The target is a bacterial XRE family transcriptional regulator.

Target sequence: MTVMERFSIMLGMHSNREIIRTWGRQQLATDLGVPKERVRGWERWDSLPASYWRELLNKAPERNIDISGDLLIDIAARD

Starting nanobody, numbered sequentially along the chain: QVQLVESGGGLVQAGGSLRLSCAASGSIFDDSFMGWYRQAPGKQRELVAAILIDGLEFYADSVKGRFTISRDNAKNTVYLQMNSLKPGDTAVYYCNLNQQEGFRRIRYWGQGTQVTVSS

This is the structural model for those sequences.
């Protein structure tokens, strides 16, 4: 992890894995209506499927989690 | 596999309009989004707009209110209506499809289409 990546994490979420960890696996599973094991898989593979993004963005303010569509797309498009 | 076919680029005067099209053939998953990126000479490729299969739309701040993304799911085709064009919109525009097969991320890019806005 580079110094700039560390600063990005300190200022906000930088990866799908960080979003999941900030949300909490159990809480995210409950909020999206999926098994916790699926969320664990998402965390392991640094993935957050686009079919869940609408619900994620709707619920994020309720959890005081600062994510946006731009962030989700940027993470998904990154190599 | 997915193939992306772009059309609609060209030369236009400032204040004018263009409509880009991108037709995707092949298997498109629910865990996908399509969109448009652009790259001007000497600059990094940047997101312009994206749309999910359920119709959720995203726009870069620089194009909000001027550009509209839409999709026709029956044709797997995405459109970018570009209005009130400015010289700063001059770039190669690339259609993009991002999807997941299981946990594997798969990206497809079109060949790019030139948009040139003269002052």
């Amino acid at each position: 992890m580079t110094v700039m990546e560390r600063f990005s994490i300190m200022l906000g979420m930088h990866s799908n894995r960080e979003i999941i960890r900030t949300w909490g696996r159990q809480q995210l599973a409950t909020d999206l209506g999926v098994p916790k094991e699926r969320v664990r898989g998402w965390e392991r593979w640094d993935s957050l499927p686009a079919s869940y993004w609408r619900e994620l963005l709707n619920k994020a303010p309720e959890r005081n989690i600062d994510i946006s569509g731009d962030l989700l797309i940027d993470i998904a498009a990154r190599d | 596999q997915v193939q992306l076919v772009e059309s609609g680029g060209g030369l236009v005067q400032a204040g004018g309009s263009l409509r880009l099209s991108c037709a995707a053939s092949g298997s498109i998953f629910d865990d996908s989004f399509m969109g448009w990126y652009r790259q001007a000479p000497g600059k990094q490729r940047e997101l312009v707009a994206a749309i999910l299969i359920d119709g959720l739309e995203f726009y870069a701040d620089s194009v909000k209110g001027r550009f509209t993304i839409s999709r026709d799911n029956a044709k797997n085709t995405v459109y970018l209506q570009m209005n009130s064009l400015k010289p700063g919109d001059t770039a190669v525009y690339y259609c993009n499809l991002n999807q997941q097969e299981g946990f594997r991320r798969i990206r497809y890019w079109g060949q790019g289409t030139q948009v040139t806005v003269s002052s």

All structures and changes in binding described here are computed predictions, not measurements.

Problem 1. How does the nanobody fare with D31Q+F58N+Q100M, a mutation in each CDR loop?

Solution. The modelled interaction gets weaker. Binder D31 originally hydrogen-bonds to target S51, F58 lies against target L57, G69 and I73, and Q100 makes only glancing contact. The variant cannot be placed reliably, so its contacts are unknown. The start remains the working design.

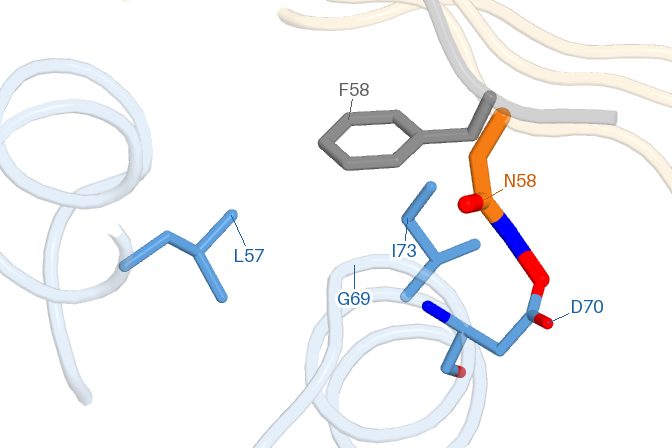
F58N is shown with the old side chain gray, the new one orange, and target L57, G69, D70 and I73 blue. Throughout, dashed lines are the polar contacts of just the one model drawn; only those that persist from model to model count as bonds in the text.

Problem 2. What does D54F+F103R+R107S, in CDR2 and CDR3, do?

Solution. It weakens the modelled interaction and is dropped. It removes the charges that pair with target R54 and D79, plus the ring resting on target G41, W42 and W45. No dependable structure emerges to show which loss matters.

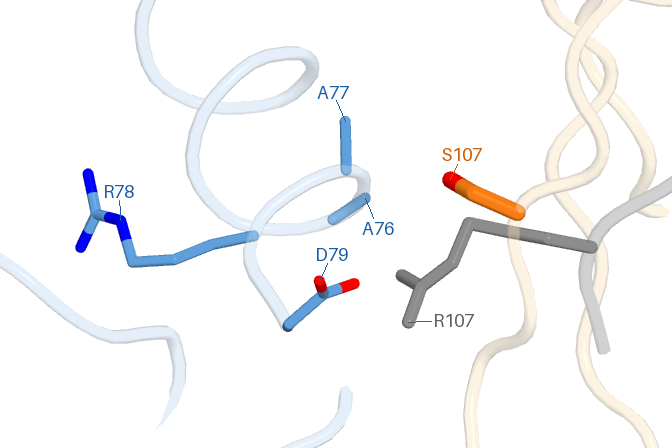
R107S is shown beside target A76, A77, R78 and D79.

Problem 3. What follows from D31H+F103V+R105Y, in CDR1 and CDR3?

Solution. The result is a weaker modelled interaction. The binder gives up the aspartate bonded to target S51 and the ring against target W42 and W45, while the replaced R105 only grazes the target. The new arrangement is uncertain, and the working design stands.

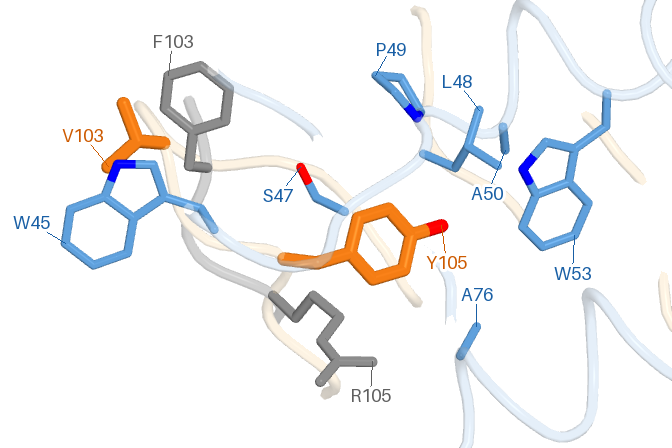
R105Y and F103V appear with target W45, S47, P49, W53 and A76.

Problem 4. What is the effect of L56K alone, in CDR2?

Solution. The modelled interaction weakens, so leucine stays. Both side chains lie against target R54, but lysine brings a positive charge close to that arginine. Repulsion probably outweighs new contacts elsewhere, such as binder Y37 on target A77. Binder D31 also loses its hydrogen bond to the backbone of target S51.

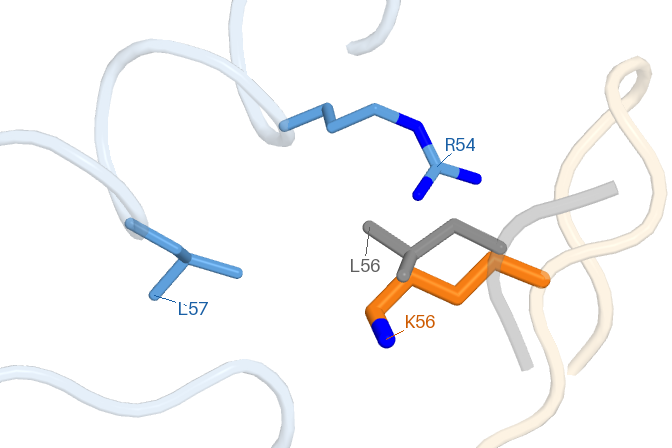
L56K is drawn next to target R54 and L57.

Problem 5. And D54P, in the same loop?

Solution. Proline makes the modelled interaction weaker and is not kept. Binder D54 holds target R54 through a salt bridge and a backbone hydrogen bond. Proline has no charge and restricts the backbone, either of which could matter, though the variant's placement is unresolved.

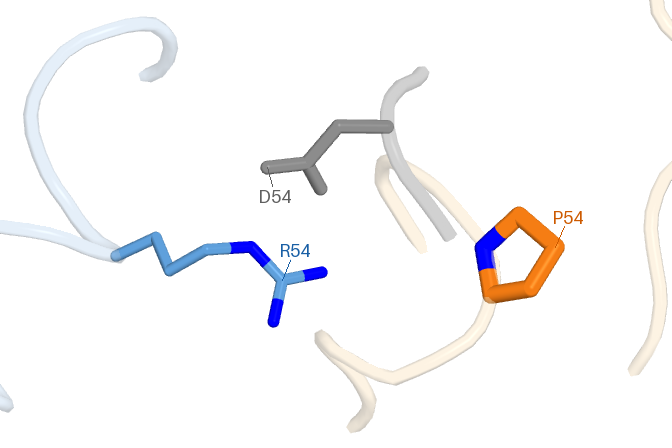
D54P is laid onto the earlier design's pose, beside target R54.

Problem 6. What happens with F58W, an exchange of aromatic residues in CDR2?

Solution. The modelled interaction gets much weaker, and F58 stays. Its ring fits against target L57, G69 and I73, whereas the tryptophan variant finds no convincing binding position. The larger indole may not fit this mostly nonpolar patch.

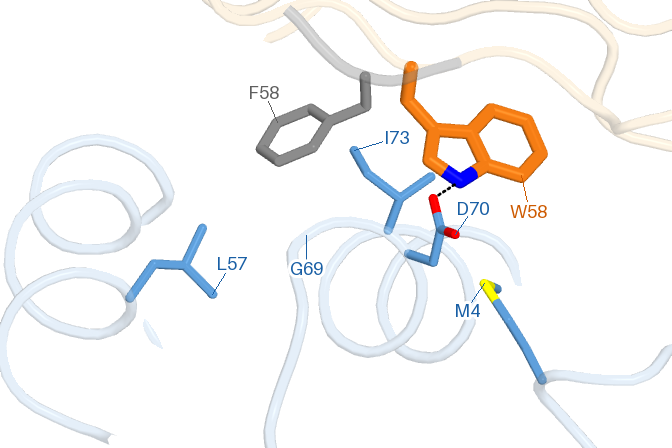
F58W is shown among target M4, L57, G69, D70 and I73.

Problem 7. How does the design respond to N98S+Q100W+R105T, all in CDR3?

Solution. The modelled interaction gets stronger, and this becomes the working design. Where binder Q100 only skims the surface, W100 packs against target L48, P49, A50, W53 and A76 and hydrogen-bonds to target S47. Binder positions 98 and 105 remain marginal, while the backbone of F103 gains a hydrogen bond to target S47. Burial of the broad indole is the likeliest cause, although the step does not isolate it.

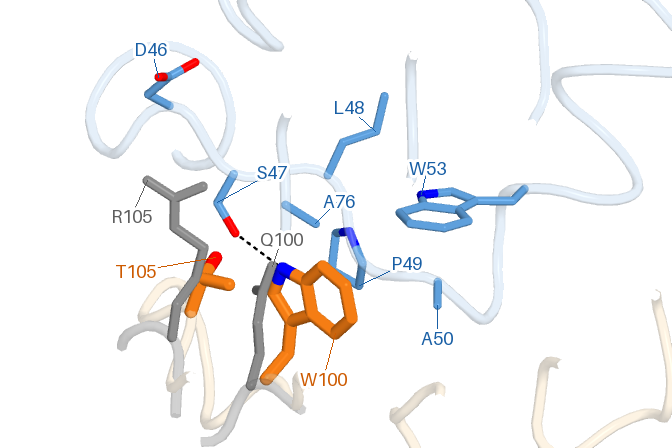
Q100W and R105T appear with target S47, L48, P49, A50, W53 and A76.

Problem 8. What comes of Y59N+R107L, in CDR2 and CDR3?

Solution. A much weaker modelled interaction rules the pair out. Binder Y59 hardly reaches target D70, but R107 hydrogen-bonds to the backbone of target A76 and R78. A leucine side chain cannot do that, which may contribute, but there is no trustworthy structure and Y59N could also be responsible.

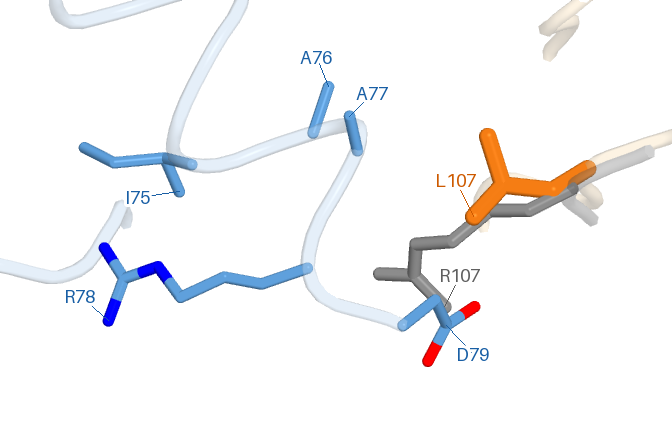
R107L is drawn against target I75 through D79.

Problem 9. How does F58L+W100Y, in CDR2 and CDR3, compare with the working design?

Solution. Its modelled interaction is far weaker, so neither mutation is kept. Binder Y100 still meets target P49 and A50 but lacks tryptophan's contacts with S47, L48, W53 and A76. Binder L58 retains target G69 and I73, trading L57 for W53. Both smaller side chains plausibly fill their sites less well.

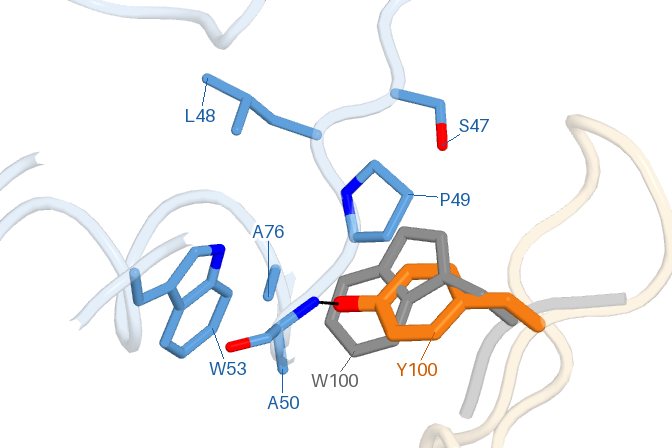
W100Y is shown with target S47, L48, P49, A50, W53 and A76.

Problem 10. What about F33Y+F58Y+R107K, one mutation per CDR?

Solution. Together they weaken the modelled interaction and are discarded. Binder position 33 loses target W53, position 58 exchanges target L57 and G69 for D70, and K107 lacks the hydrogen bond to the backbone of target R78. Binder L47, L56 and W109 lose packing too. The added hydroxyls may suit these nonpolar sites poorly, but their effect cannot be separated from the lysine's.

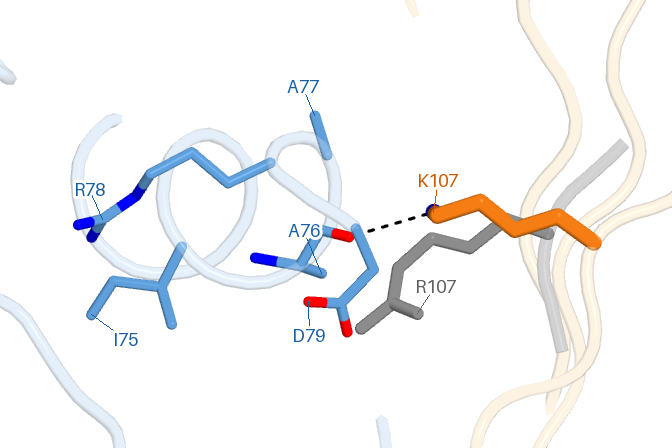
R107K appears alongside target I75 through D79.

Problem 11. What does R107N, in CDR3, do by itself?

Solution. It strengthens the modelled interaction and joins the working design. Asparagine covers less surface than arginine but keeps the hydrogen bonds to the backbone of target A76 and R78. Binder T105 now rests on target A76, and framework W109 hydrogen-bonds to target D79. The compact amide seems to satisfy the backbone while letting its neighbours approach.

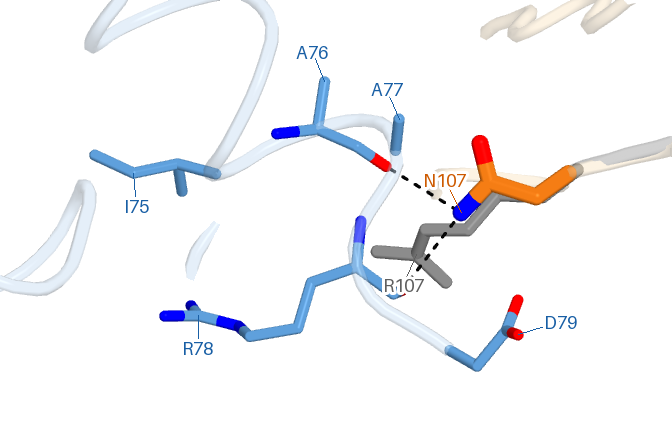
R107N is shown with target I75 through D79.

Problem 12. Where does F58S+F103L, in CDR2 and CDR3, lead?

Solution. The modelled interaction becomes weaker, and both phenylalanines stay. Binder S58 hydrogen-bonds to the backbone of target D70 but gives up the packing on L57, G69 and I73. Binder L103 loses target R38 and W42 while gaining packing on S47 and P49. The new contacts apparently do not repay the lost aromatic surface.

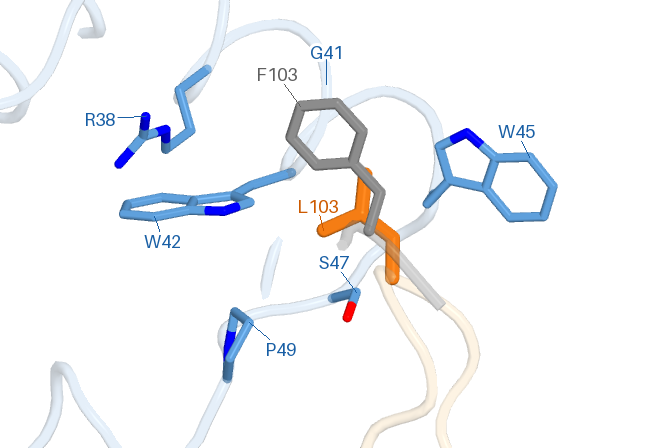
F103L is drawn among target R38, G41, W42, W45, S47 and P49.

Problem 13. What results from S32R+L56N+F103M, spread across the CDRs?

Solution. The modelled interaction weakens sharply, and the set is dropped. Binder R32 finds no lasting partner, N56 still touches target R54, and M103 keeps phenylalanine's contacts except target R38. Elsewhere, binder L52 leaves target A50, and binder W109 loses its bond to target D79. These modest changes do not fully explain so large an effect.

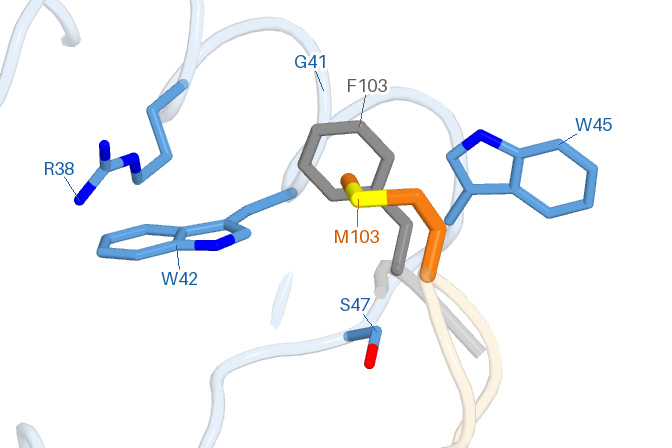
F103M appears with target R38, G41, W42, W45 and S47.

Problem 14. How does S32N+I53R, in CDR1 and CDR2, turn out?

Solution. A stronger modelled interaction carries both mutations into the working design. Binder position 32 only brushes target A50 before and after, position 53 has no persistent target contact, and L52 loses its packing on target A50. The contacts do not explain the gain.

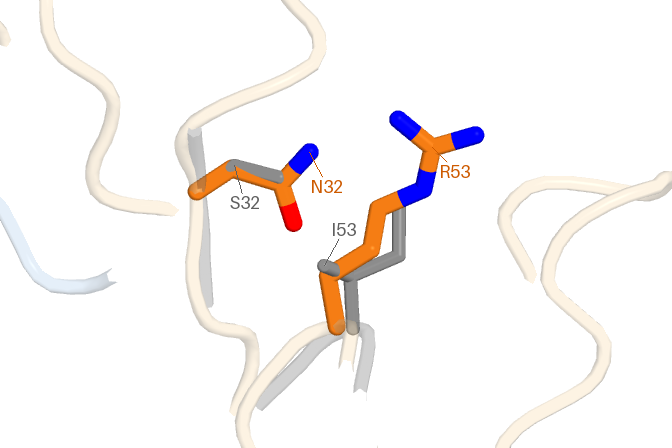
S32N and I53R are shown with no target residue near enough to draw.

Problem 15. What is the effect of D31K+F58E, in CDR1 and CDR2?

Solution. The modelled interaction gets far weaker, leaving the working design unchanged. Lysine cannot accept hydrogen bonds as binder D31 can at target A50 and S51. Glutamate would put a negative charge on the target's L57 and I73 patch, near D70. Both explanations are tentative, since the variant has no reliable placement.

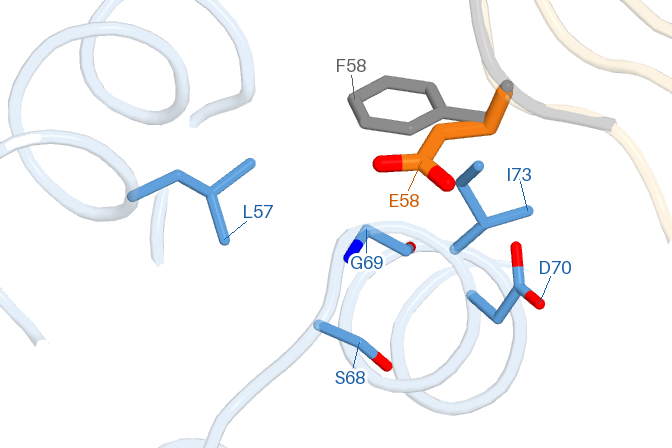
F58E is laid onto the earlier design's pose, near target L57, S68, G69, D70 and I73.

Problem 16. What happens with D31S+L52F+Y59F, in the same two loops?

Solution. The modelled interaction is much weaker, and the variant is set aside. Serine may not reproduce the bonds from binder D31 to target A50 and S51, and phenylalanine may crowd target W53, where binder L52 sits. Binder Y59 has little contact to lose. The predicted complex is too uncertain to settle the cause.

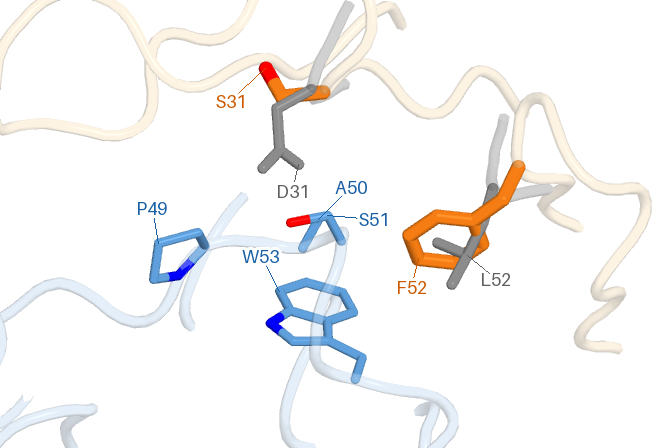
D31S and L52F are drawn with target P49, A50, S51 and W53.

The best design overall carries S32N+I53R+N98S+Q100W+R105T+R107N. Its modelled interaction is much stronger than that of the start, and its interface is predicted with confidence.

Final sequence: QVQLVESGGGLVQAGGSLRLSCAASGSIFDDNFMGWYRQAPGKQRELVAAILRDGLEFYADSVKGRFTISRDNAKNTVYLQMNSLKPGDTAVYYCNLSQWEGFRTINYWGQGTQVTVSS

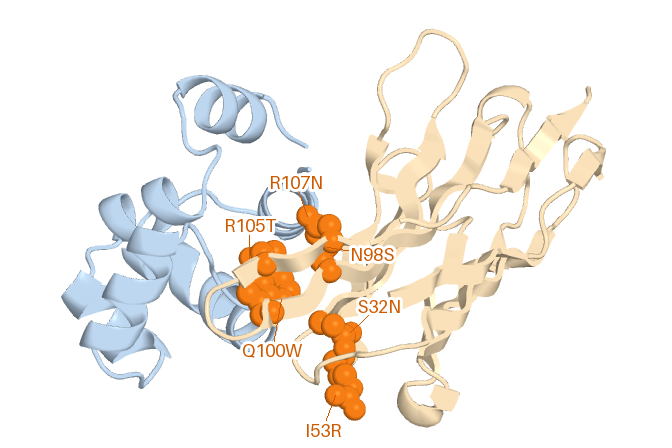
The whole final complex is shown with the target pale blue, the binder pale orange and the side chains that differ from the start as orange spheres.

Against this target, the predictions favor aromatic side chains matched to their patches. Binder W100 covers target L48, P49, A50, W53 and A76, with binder F33 also on target W53 and A76. Binder F58 suits target L57, G69 and I73, and binder F103 suits target G41, W42 and W45. Around these, they favor short polar side chains: binder D31 at target S51, binder D54 opposite target R54, and binder N107 along the backbone of target A76 and R78.

The predictions argue most directly against lysine at binder position 56, proline at 54 and tryptophan at 58. Every step that replaces binder D31, F33, F103 or W100, or tries another residue at 58, also weakens the modelled interaction, but those mutations come in combinations, so the case for preserving each is less certain.